The target was a ricin-type beta-trefoil lectin domain protein from Streptomyces.

Target sequence: MNMPRRNTATRATLVGLGATLAAFSQVALASTAHATGTWDESRVRIQSARGDCLTAVPRSTNQLDTERCDTDNLRGNWRMVDNRDANFLLKNWSTGECLDSETNVLGGKVYMSACDQNDGGQVWRYDCFEGRLMNLASTTFLTRFTSGVVGHQQRSTSDIGKQVWNIVPRPHAC

Starting minibinder sequence: MYTKEEQKVILTIFDLKHQMRKLGLPIEEKAKLMDFAMNTYIKDPTDENLKKVKEVLKIIKKEVEKAAAAQ

Backbone model:
């Protein structure tokens, strides 16, 4: 009859609890280190205030629309590519091209073009508080019109929702 | 097109919001104040209203810089 060795199982349990705490600490450190890529995000949806998402038009070389948000639709998923100083590019997973705007024109459509971090029309900032996406070079804002056309305009004060975009999942830099 | 001065103001608003979030500062009241001042200027683009935006940004920038130095 070996009753005294039940304490051995109790000691192994206490050692197991210690290892669990150490593993939790290692996971926490890894999570913190992962957040060091300021505006890098592998795959996001850019959701309008109406609930649809910025999406490449099928069989178009550079046109954009808004469509139902779908994590599996590569045309509606974007990579955020950090460009230092809180700036980033938005690269489409389907086309491999970057969200672009004509910086010398007030308003108009946004489109996609070959990614170029030196092209001011492709450099964006995100206001995590308001949800506005701003083109750095022109200081204009990504805008969804009622028709579903997406362009860029000066900051709106009368229909702010047309310039509100929810980036899903939320960027770590927020 | 925005003037160079207007572009600088818009960029400063974004920079201050980013800095406050990065520093872990409470941003809601300051962000609302900057946005209100900017919206007031956009609705009525007078030199006086632009000066008001700049004054708000100067005050918030000083507070942010003080907080950054303390960390």
């Amino acid at each position: 009859m070996n009753m005294p060795r039940r304490n051995t199982a109790t000691r192994a349990t206490l050692v197991g609890l210690g290892a669990t705490l150490a593993a939790f600490s290692q996971v926490a450190l890894a999570s913190t280190a992962h957040a060091t890529g300021t505006w890098d995000e592998s795959r996001v949806r850019i959701q309008s205030a109406r609930g649809d998402c910025l999406t490449a038009v099928p069989r178009s070389t550079n046109q954009l629309d808004t469509e139902r948000c779908d994590t599996d639709n590569l045309r509606g998923n974007w990579r955020m590519v950090d460009n230092r100083d809180a700036n980033f590019l938005l690269k489409n997973w389907s086309t491999g091209e970057c969200l672009d705007s004509e910086t010398n024109v007030l308003g108009g459509k946004v489109y996609m073009s070959a990614c170029d971090q030196n092209d001011g029309g492709q450099v964006w900032r995100y206001d995590c508080f308001e949800g506005r996406l701003m083109n750095l070079a022109s200081t204009t804002f990504l805008t969804r019109f009622t028709s579903g056309v997406v362009g860029h305009q000066q900051r709106s004060t009368s229909d702010i929702g047309k310039q509100v975009w929810n980036i899903v999942p939320r960027p770590h830099a927020c | 097109m925005y003037t160079k001065e207007e572009q600088k103001v818009i960029l400063t608003i974004f920079d201050l919001k980013h800095q406050m979030r990065k520093l872990g500062l409470p941003i809601e009241e300051k962000a609302k104040l900057m946005d209100f001042a900017m919206n007031t200027y956009i609705k009525d683009p007078t030199d006086e209203n632009l000066k008001k935006v700049k004054e708000v940004l100067k005050i918030i920038k000083k507070e942010v810089e003080k907080a950054a130095a303390a960390q």

All structures and effects described here are predictions from a structural model and have not been verified by experiment.

Next to the starting design, the K17Y mutant was predicted to bind the target far worse. Lys17, in the binder's first helix, had lain against the target's Asp127 and formed a salt bridge with it. The mutant could not be placed reliably on the target. Tyrosine is bulkier and uncharged, so loss of the charge pair was a likely cause.

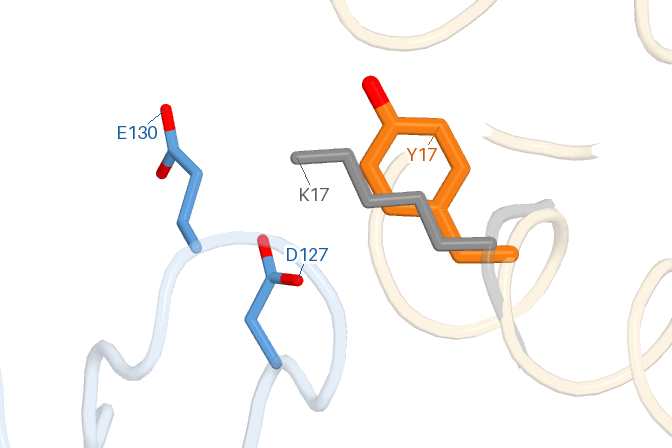
K17Y laid onto the earlier design's pose, with the old side chain in gray, the new one in orange and target Asp127 and Glu130 in blue. In every panel, a dashed line is a polar contact in that particular model; the text counts only contacts that most of the models share.

Y2R+F14Y+K32N, when placed in the running best, shifted predicted binding very unfavorably. Binder Tyr2 had touched target Thr139 and Gln154 and hydrogen-bonded to the Arg155 backbone, while binder Lys32 had met target Phe129. Binder Phe14 had rested on a strand surface formed by the target's Arg125, Tyr126, Asp127, Met134 and Phe141. No dependable binding arrangement emerged, and the loss could not be assigned to any one change.

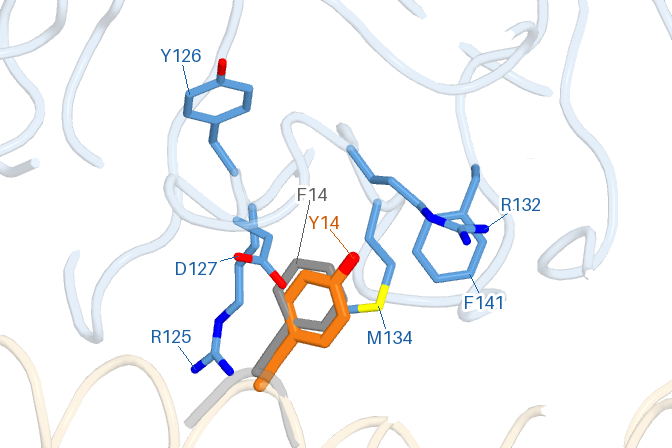
F14Y beside target Arg125, Tyr126, Asp127, Met134 and Phe141.

With K43E, the binder was expected to hold the target about as well as the running best did. Lys43, in the second helix, had touched Thr157 in a target loop. Glutamate kept that contact and added a hydrogen bond to it. Neither the reversed charge nor the new bond appeared to matter much, and Lys43 was retained.

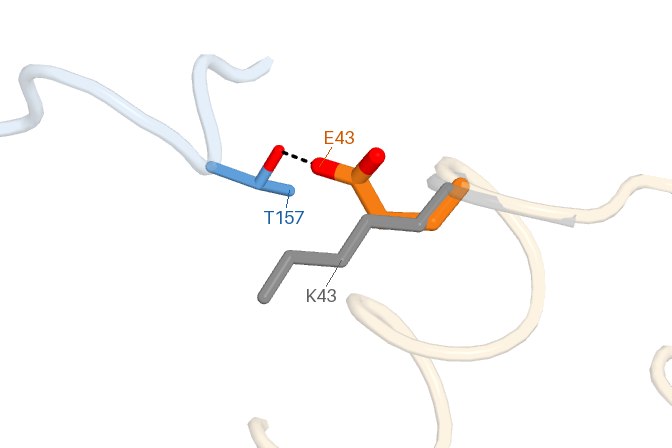
K43E beside target Thr157.

The M1Y mutant's predicted grip on the target was much looser than before. Met1, at the binder's N-terminus, had only grazed target Asn104, Leu106 and Gln154, yet with tyrosine there the model settled on no reliable complex. Such light contacts did not explain so large a loss.

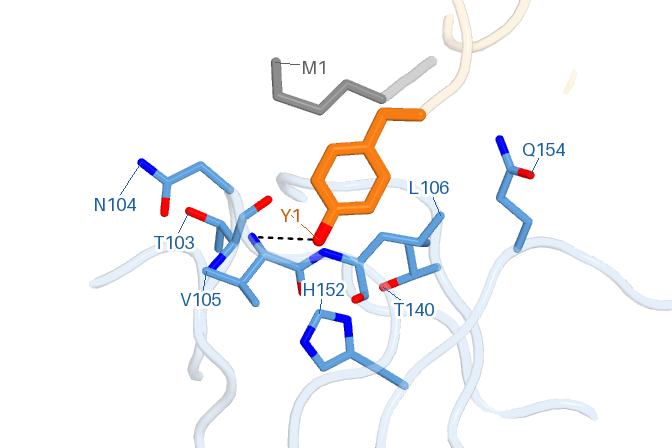
M1Y near target Asn104, Leu106 and Gln154.

Compared with the running best, D15E+R21K+D35N was predicted to bind worse. Binder Asp15 had formed a salt bridge with target Arg125, which the longer glutamate only brushed. Binder Arg21 had lain against target Cys128 and Cys174, close to the like-charged Arg170, whereas lysine touched Cys174 and hydrogen-bonded to its backbone. Binder Asn35 escaped the proximity of like charges that Asp35 had with target Asp127 and Glu130, and hydrogen-bonded to Glu130, but gave up a salt bridge to target Arg155. The lost salt bridges may have outweighed the new hydrogen bonds, although the changes were not separated.

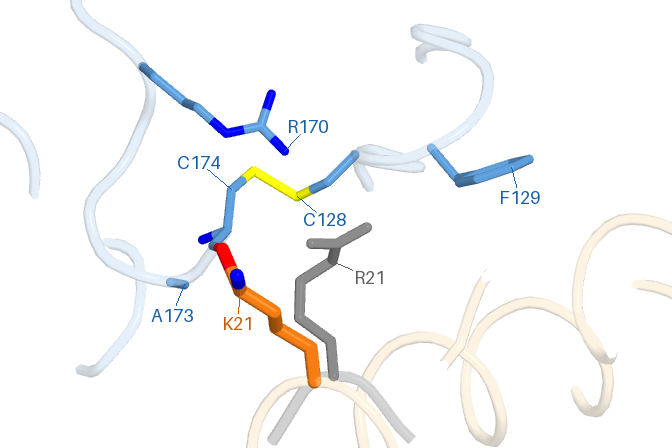
R21K beside target Cys128, Arg170, Ala173 and Cys174.

Introducing D35H moved predicted binding sharply in the unfavorable direction and left the binder without a credible position on the target. Asp35, in the second helix, had touched target Glu130 and paired with Arg155. Histidine, like asparagine, lacks the negative charge for that pairing. This suggested that the bridge was worth keeping despite the acidic target residues nearby, though the ring's bulk may also have contributed.

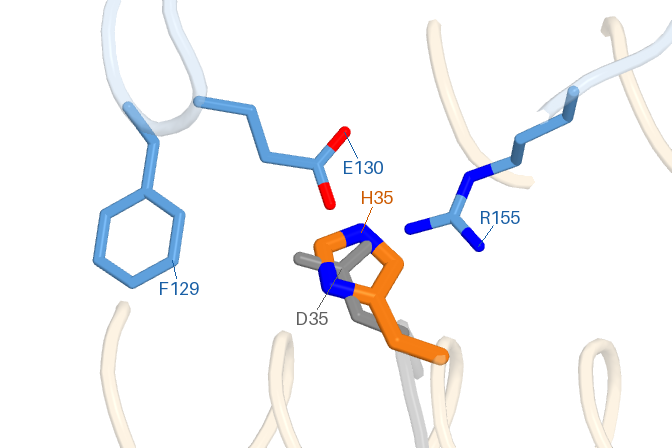
D35H among target Phe129, Glu130 and Arg155.

Carrying F14L+D35N+I42V, the binder was expected to attach far more loosely, and no trustworthy complex was obtained. The changes removed the binder's aromatic ring from the surface around target Met134 and Phe141, removed the Asp35 bridge to target Arg155, and shortened binder Ile42, which had touched target Arg155 and Thr157. Their individual costs could not be distinguished.

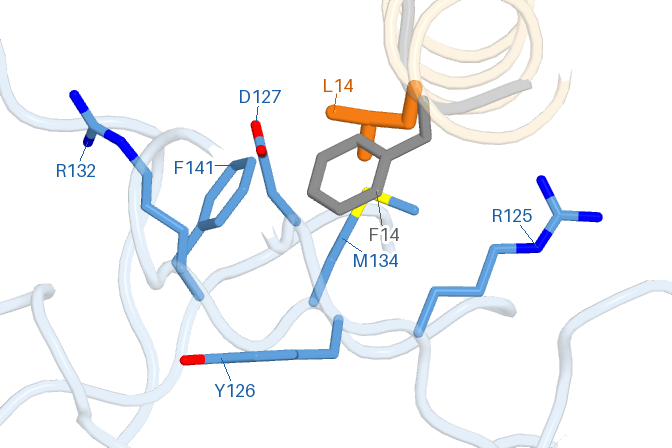
F14L laid onto the earlier design's pose, beside target Arg125, Tyr126, Asp127, Met134 and Phe141.

The modelled grip of Y2V+I27F+E28F was looser than that of the running best. Binder Val2 still reached target Gln154 but lost the tyrosine's contact with Thr139 and its hydrogen bond to the Arg155 backbone. Binder Phe27 made a new contact with target Phe129, and Phe28 touched that ring as Glu28 had. The added aromatic contact apparently failed to offset the losses at position 2, though neither effect was isolated.

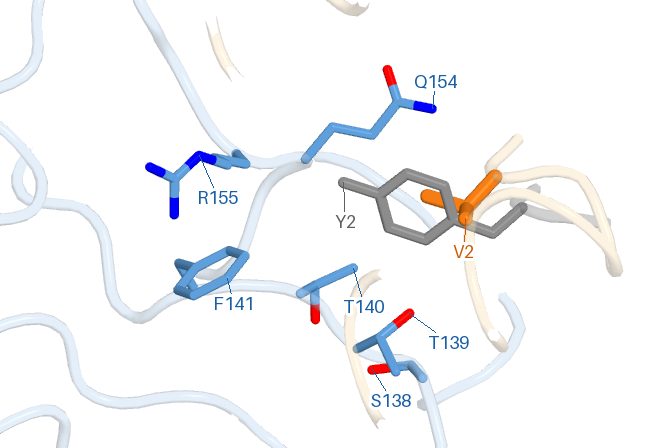
Y2V near target Thr139, Gln154 and Arg155.

Against the running best, K43R was predicted to bind the target far worse. Binder Lys43 had touched only target Thr157, and the arginine mutant had no well-defined placement. Because lysine and glutamate had both been tolerated, charge alone was an unlikely cause. The larger guanidinium group may have fitted poorly, but the contacts did not establish this.

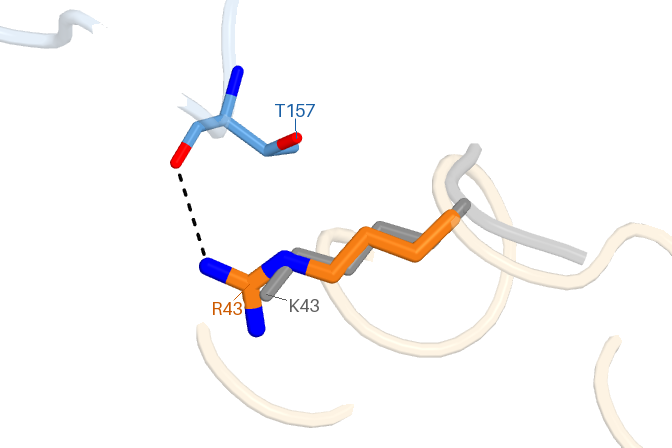
K43R beside target Thr157.

Q7F, when placed in the running best, produced a large unfavorable shift in predicted binding. Gln7, early in the first helix, had lain against target Thr139, as had binder Ile10 and Leu11. The model could not position the mutant with confidence. A rigid ring may have been too bulky where the helix approached this small, polar residue.

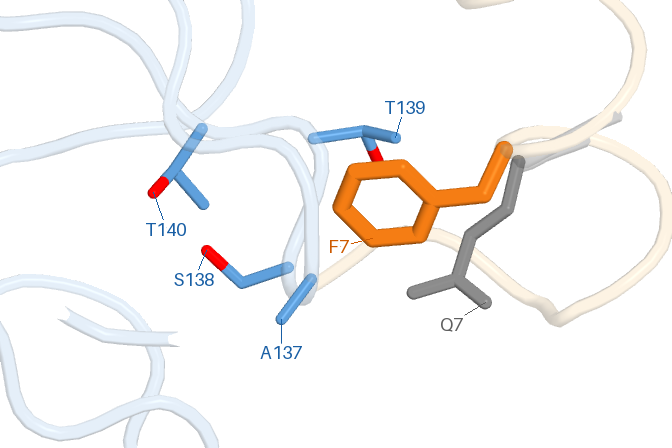
Q7F laid onto the earlier design's pose, near target Ala137, Ser138 and Thr139.

With L11I, the binder was predicted to hold the target more tightly. Leu11, in the first helix, had touched target Thr139, and isoleucine kept this contact while also reaching target Leu136. The two side chains are equal in size, so branching closer to the backbone probably gave a better fit to the hydrophobic leucine. The mutant became the running best.

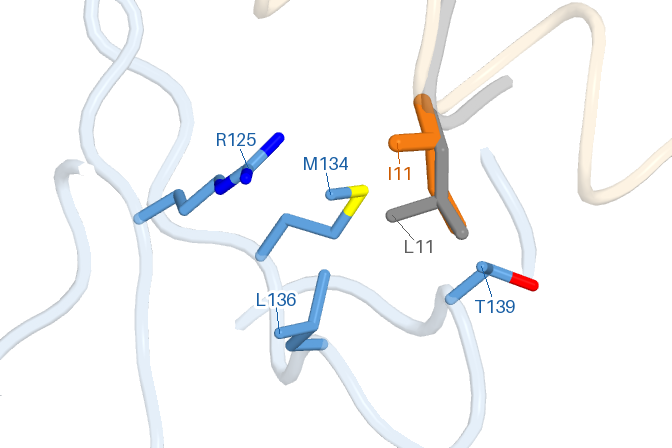
L11I beside target Met134, Leu136 and Thr139.

The N39D mutant's computed grip on the target was tighter than before. Asn39, in the second helix, had hydrogen-bonded to target Arg155 and touched Thr157. Aspartate kept the Thr157 contact and turned the hydrogen bond into a salt bridge. Adding a complementary charge with almost no change of shape was the likely source of the gain. N39D was carried forward with L11I.

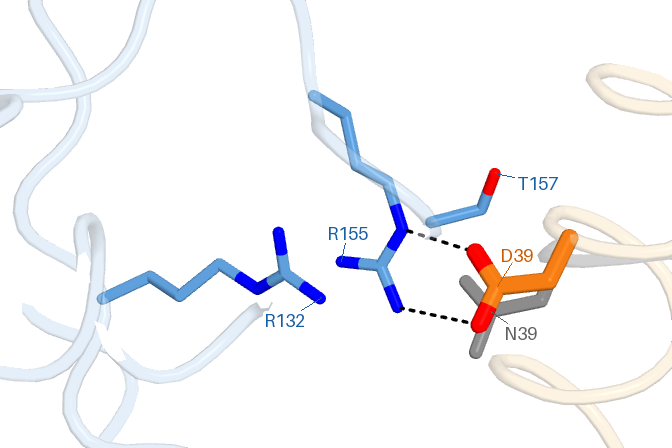
N39D beside target Arg132, Arg155 and Thr157.

Next to the running best, I11V+E29F+I42F was predicted to bind far worse. The shorter binder Val11 lost target Leu136 and only skimmed Arg125 and Thr139. Binder Phe42 did not maintain the isoleucine's contacts with target Arg155 and Thr157, although binder Met38 now met Arg155. Position 29 made no lasting contact with either side chain. Poorer fit at positions 11 and 42 was a plausible cause, but their shares were unknown.

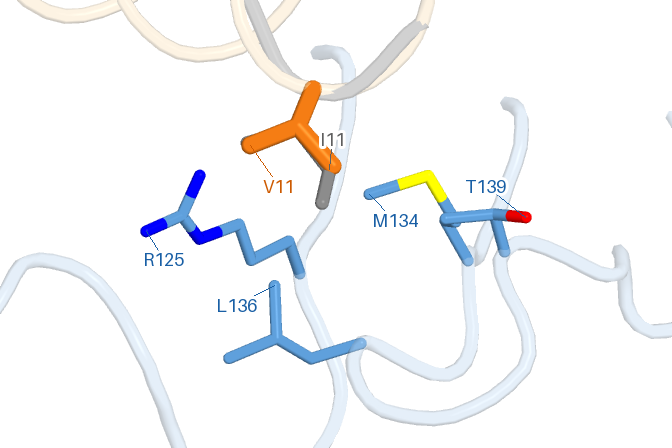
I11V near target Arg125, Met134, Leu136 and Thr139.

Placing F14N in the running best shifted modelled binding strongly for the worse. Binder Asn14 hydrogen-bonded to target Arg125 and still touched Arg125 and Met134, but it lost the ring's contacts with Tyr126, Asp127 and Phe141. A small polar group apparently could not replace broad nonpolar coverage of these strands. The earlier mutants with tyrosine or leucine here had also fared badly, although both carried other changes.

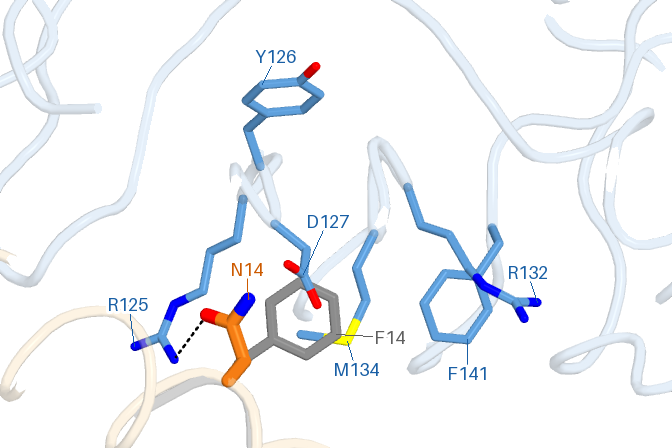
F14N beside target Arg125, Tyr126, Asp127, Met134 and Phe141.

With Q7Y, the binder was expected to attach much more loosely than the running best. Binder Gln7 had touched target Thr139, and the tyrosine mutant yielded no dependable complex. Its hydroxyl offered no evident advantage over phenylalanine, which supported the inference that an aromatic ring suited this position poorly.

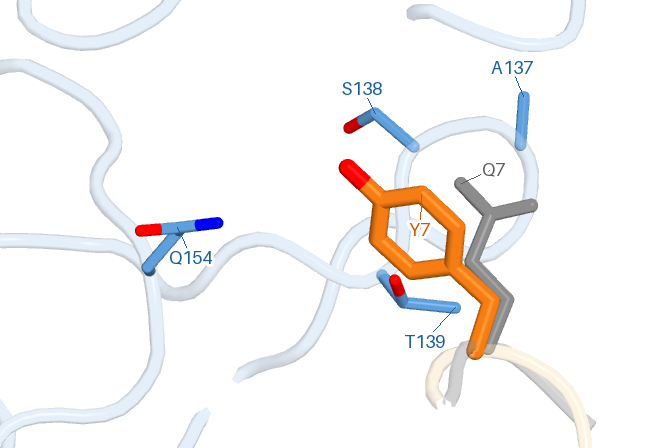
Q7Y near target Ala137, Ser138, Thr139 and Gln154.

The predicted grip of H18E+K30P+I42V was tighter than before. Binder His18, which had touched target Ala86 at the start, lay against target Trp39 in the running best, and glutamate returned to Ala86. Binder Val42 kept target Thr157 but no longer reached Arg155. Neither lysine nor proline at position 30 made a lasting contact, though proline may have steadied the start of the second helix. Binder Arg21 also gained a hydrogen bond to the backbone of target Ala173 and was no longer close to the like-charged Arg170. No single change could be credited, and all three were carried forward.

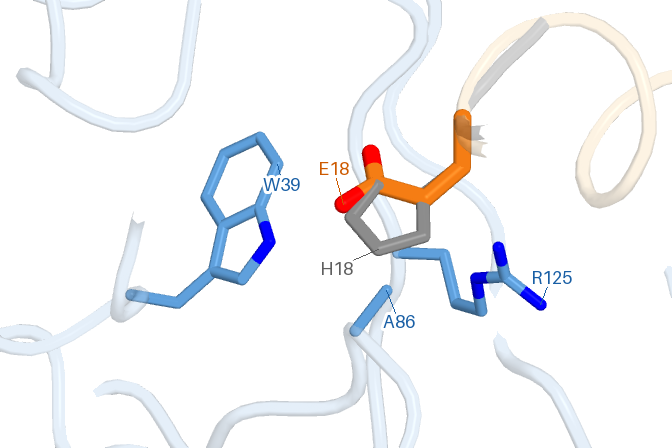
H18E with the old binder laid onto the new pose, near target Trp39, Ala86 and Arg125.

Next to the running best, the K52S mutant was predicted to bind about equally well. Position 52 lay in the binder's third helix, where neither lysine nor serine engaged the target consistently. The neutral outcome fitted a position outside the interface, and Lys52 was retained.

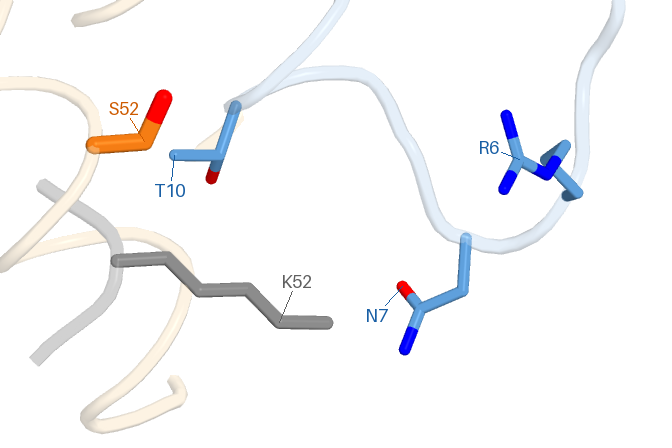
K52S with target Arg6, Asn7 and Thr10.

E28G, when placed in the running best, left predicted binding roughly where it was. Binder Glu28 by then only brushed target Phe129, and glycine did the same, although the binder shifted on the target. The side chain appeared to contribute little, and the change was not adopted.

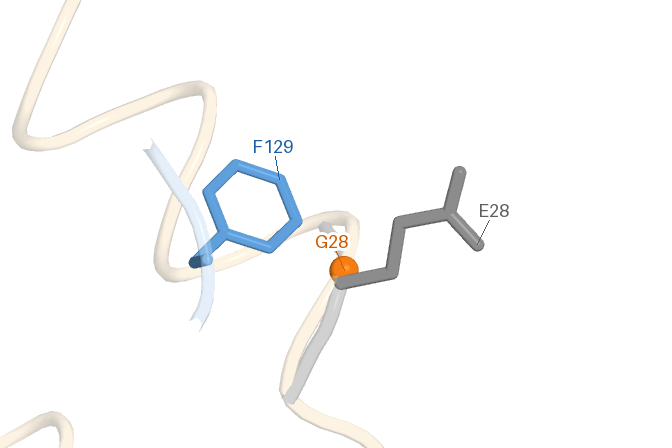
E28G near target Phe129.

The best design overall carried L11I+H18E+K30P+N39D+I42V. It was predicted to bind far better than the starting design, with a confidently modelled interface.

Final sequence: MYTKEEQKVIITIFDLKEQMRKLGLPIEEPAKLMDFAMDTYVKDPTDENLKKVKEVLKIIKKEVEKAAAAQ

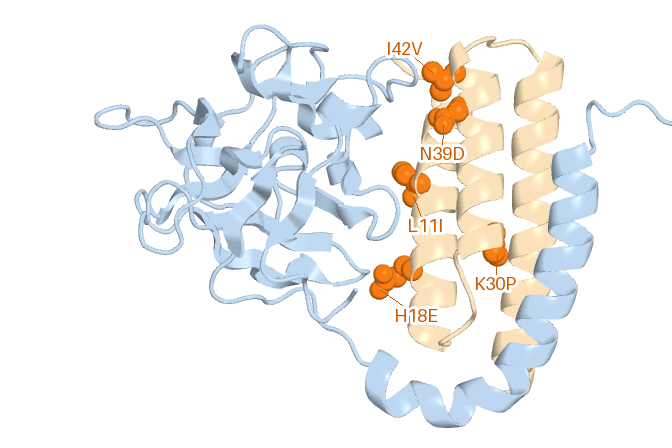
The final complex, with the target in pale blue, the binder in pale orange and side chains that differ from the start as orange spheres.

The predictions favored an interface carried by the binder's first two helices. In the first, they favored phenylalanine at position 14 over the target strands bearing Arg125, Met134 and Phe141, and isoleucine at position 11 against target Leu136 and Thr139. Complementary charges flanked the ring, with binder Asp15 paired to target Arg125 and binder Lys17 to target Asp127. Binder Gln7 and Ile10 also met Thr139, while Arg21 reached target Cys128, Cys174 and the Ala173 backbone.

In the second helix, the predictions favored aspartates at positions 35 and 39, both paired with target Arg155, whose backbone also bonded to binder Tyr2. Binder Val42 and Lys43 lay against target Thr157, though Val42, like Glu18 and Pro30, was supported only in combination. Glycine at binder position 28, glutamate at 43 and serine at 52 were tolerated without benefit.

The predictions disfavored aromatic rings at binder positions 1, 7 and 17, histidine at 35, arginine at 43 and a small polar residue at 14. Mutants that gained hydrogen bonds while giving up salt bridges or broad nonpolar contact also fared worse. The gains traceable to single changes came from preserving side-chain size while refining shape or charge.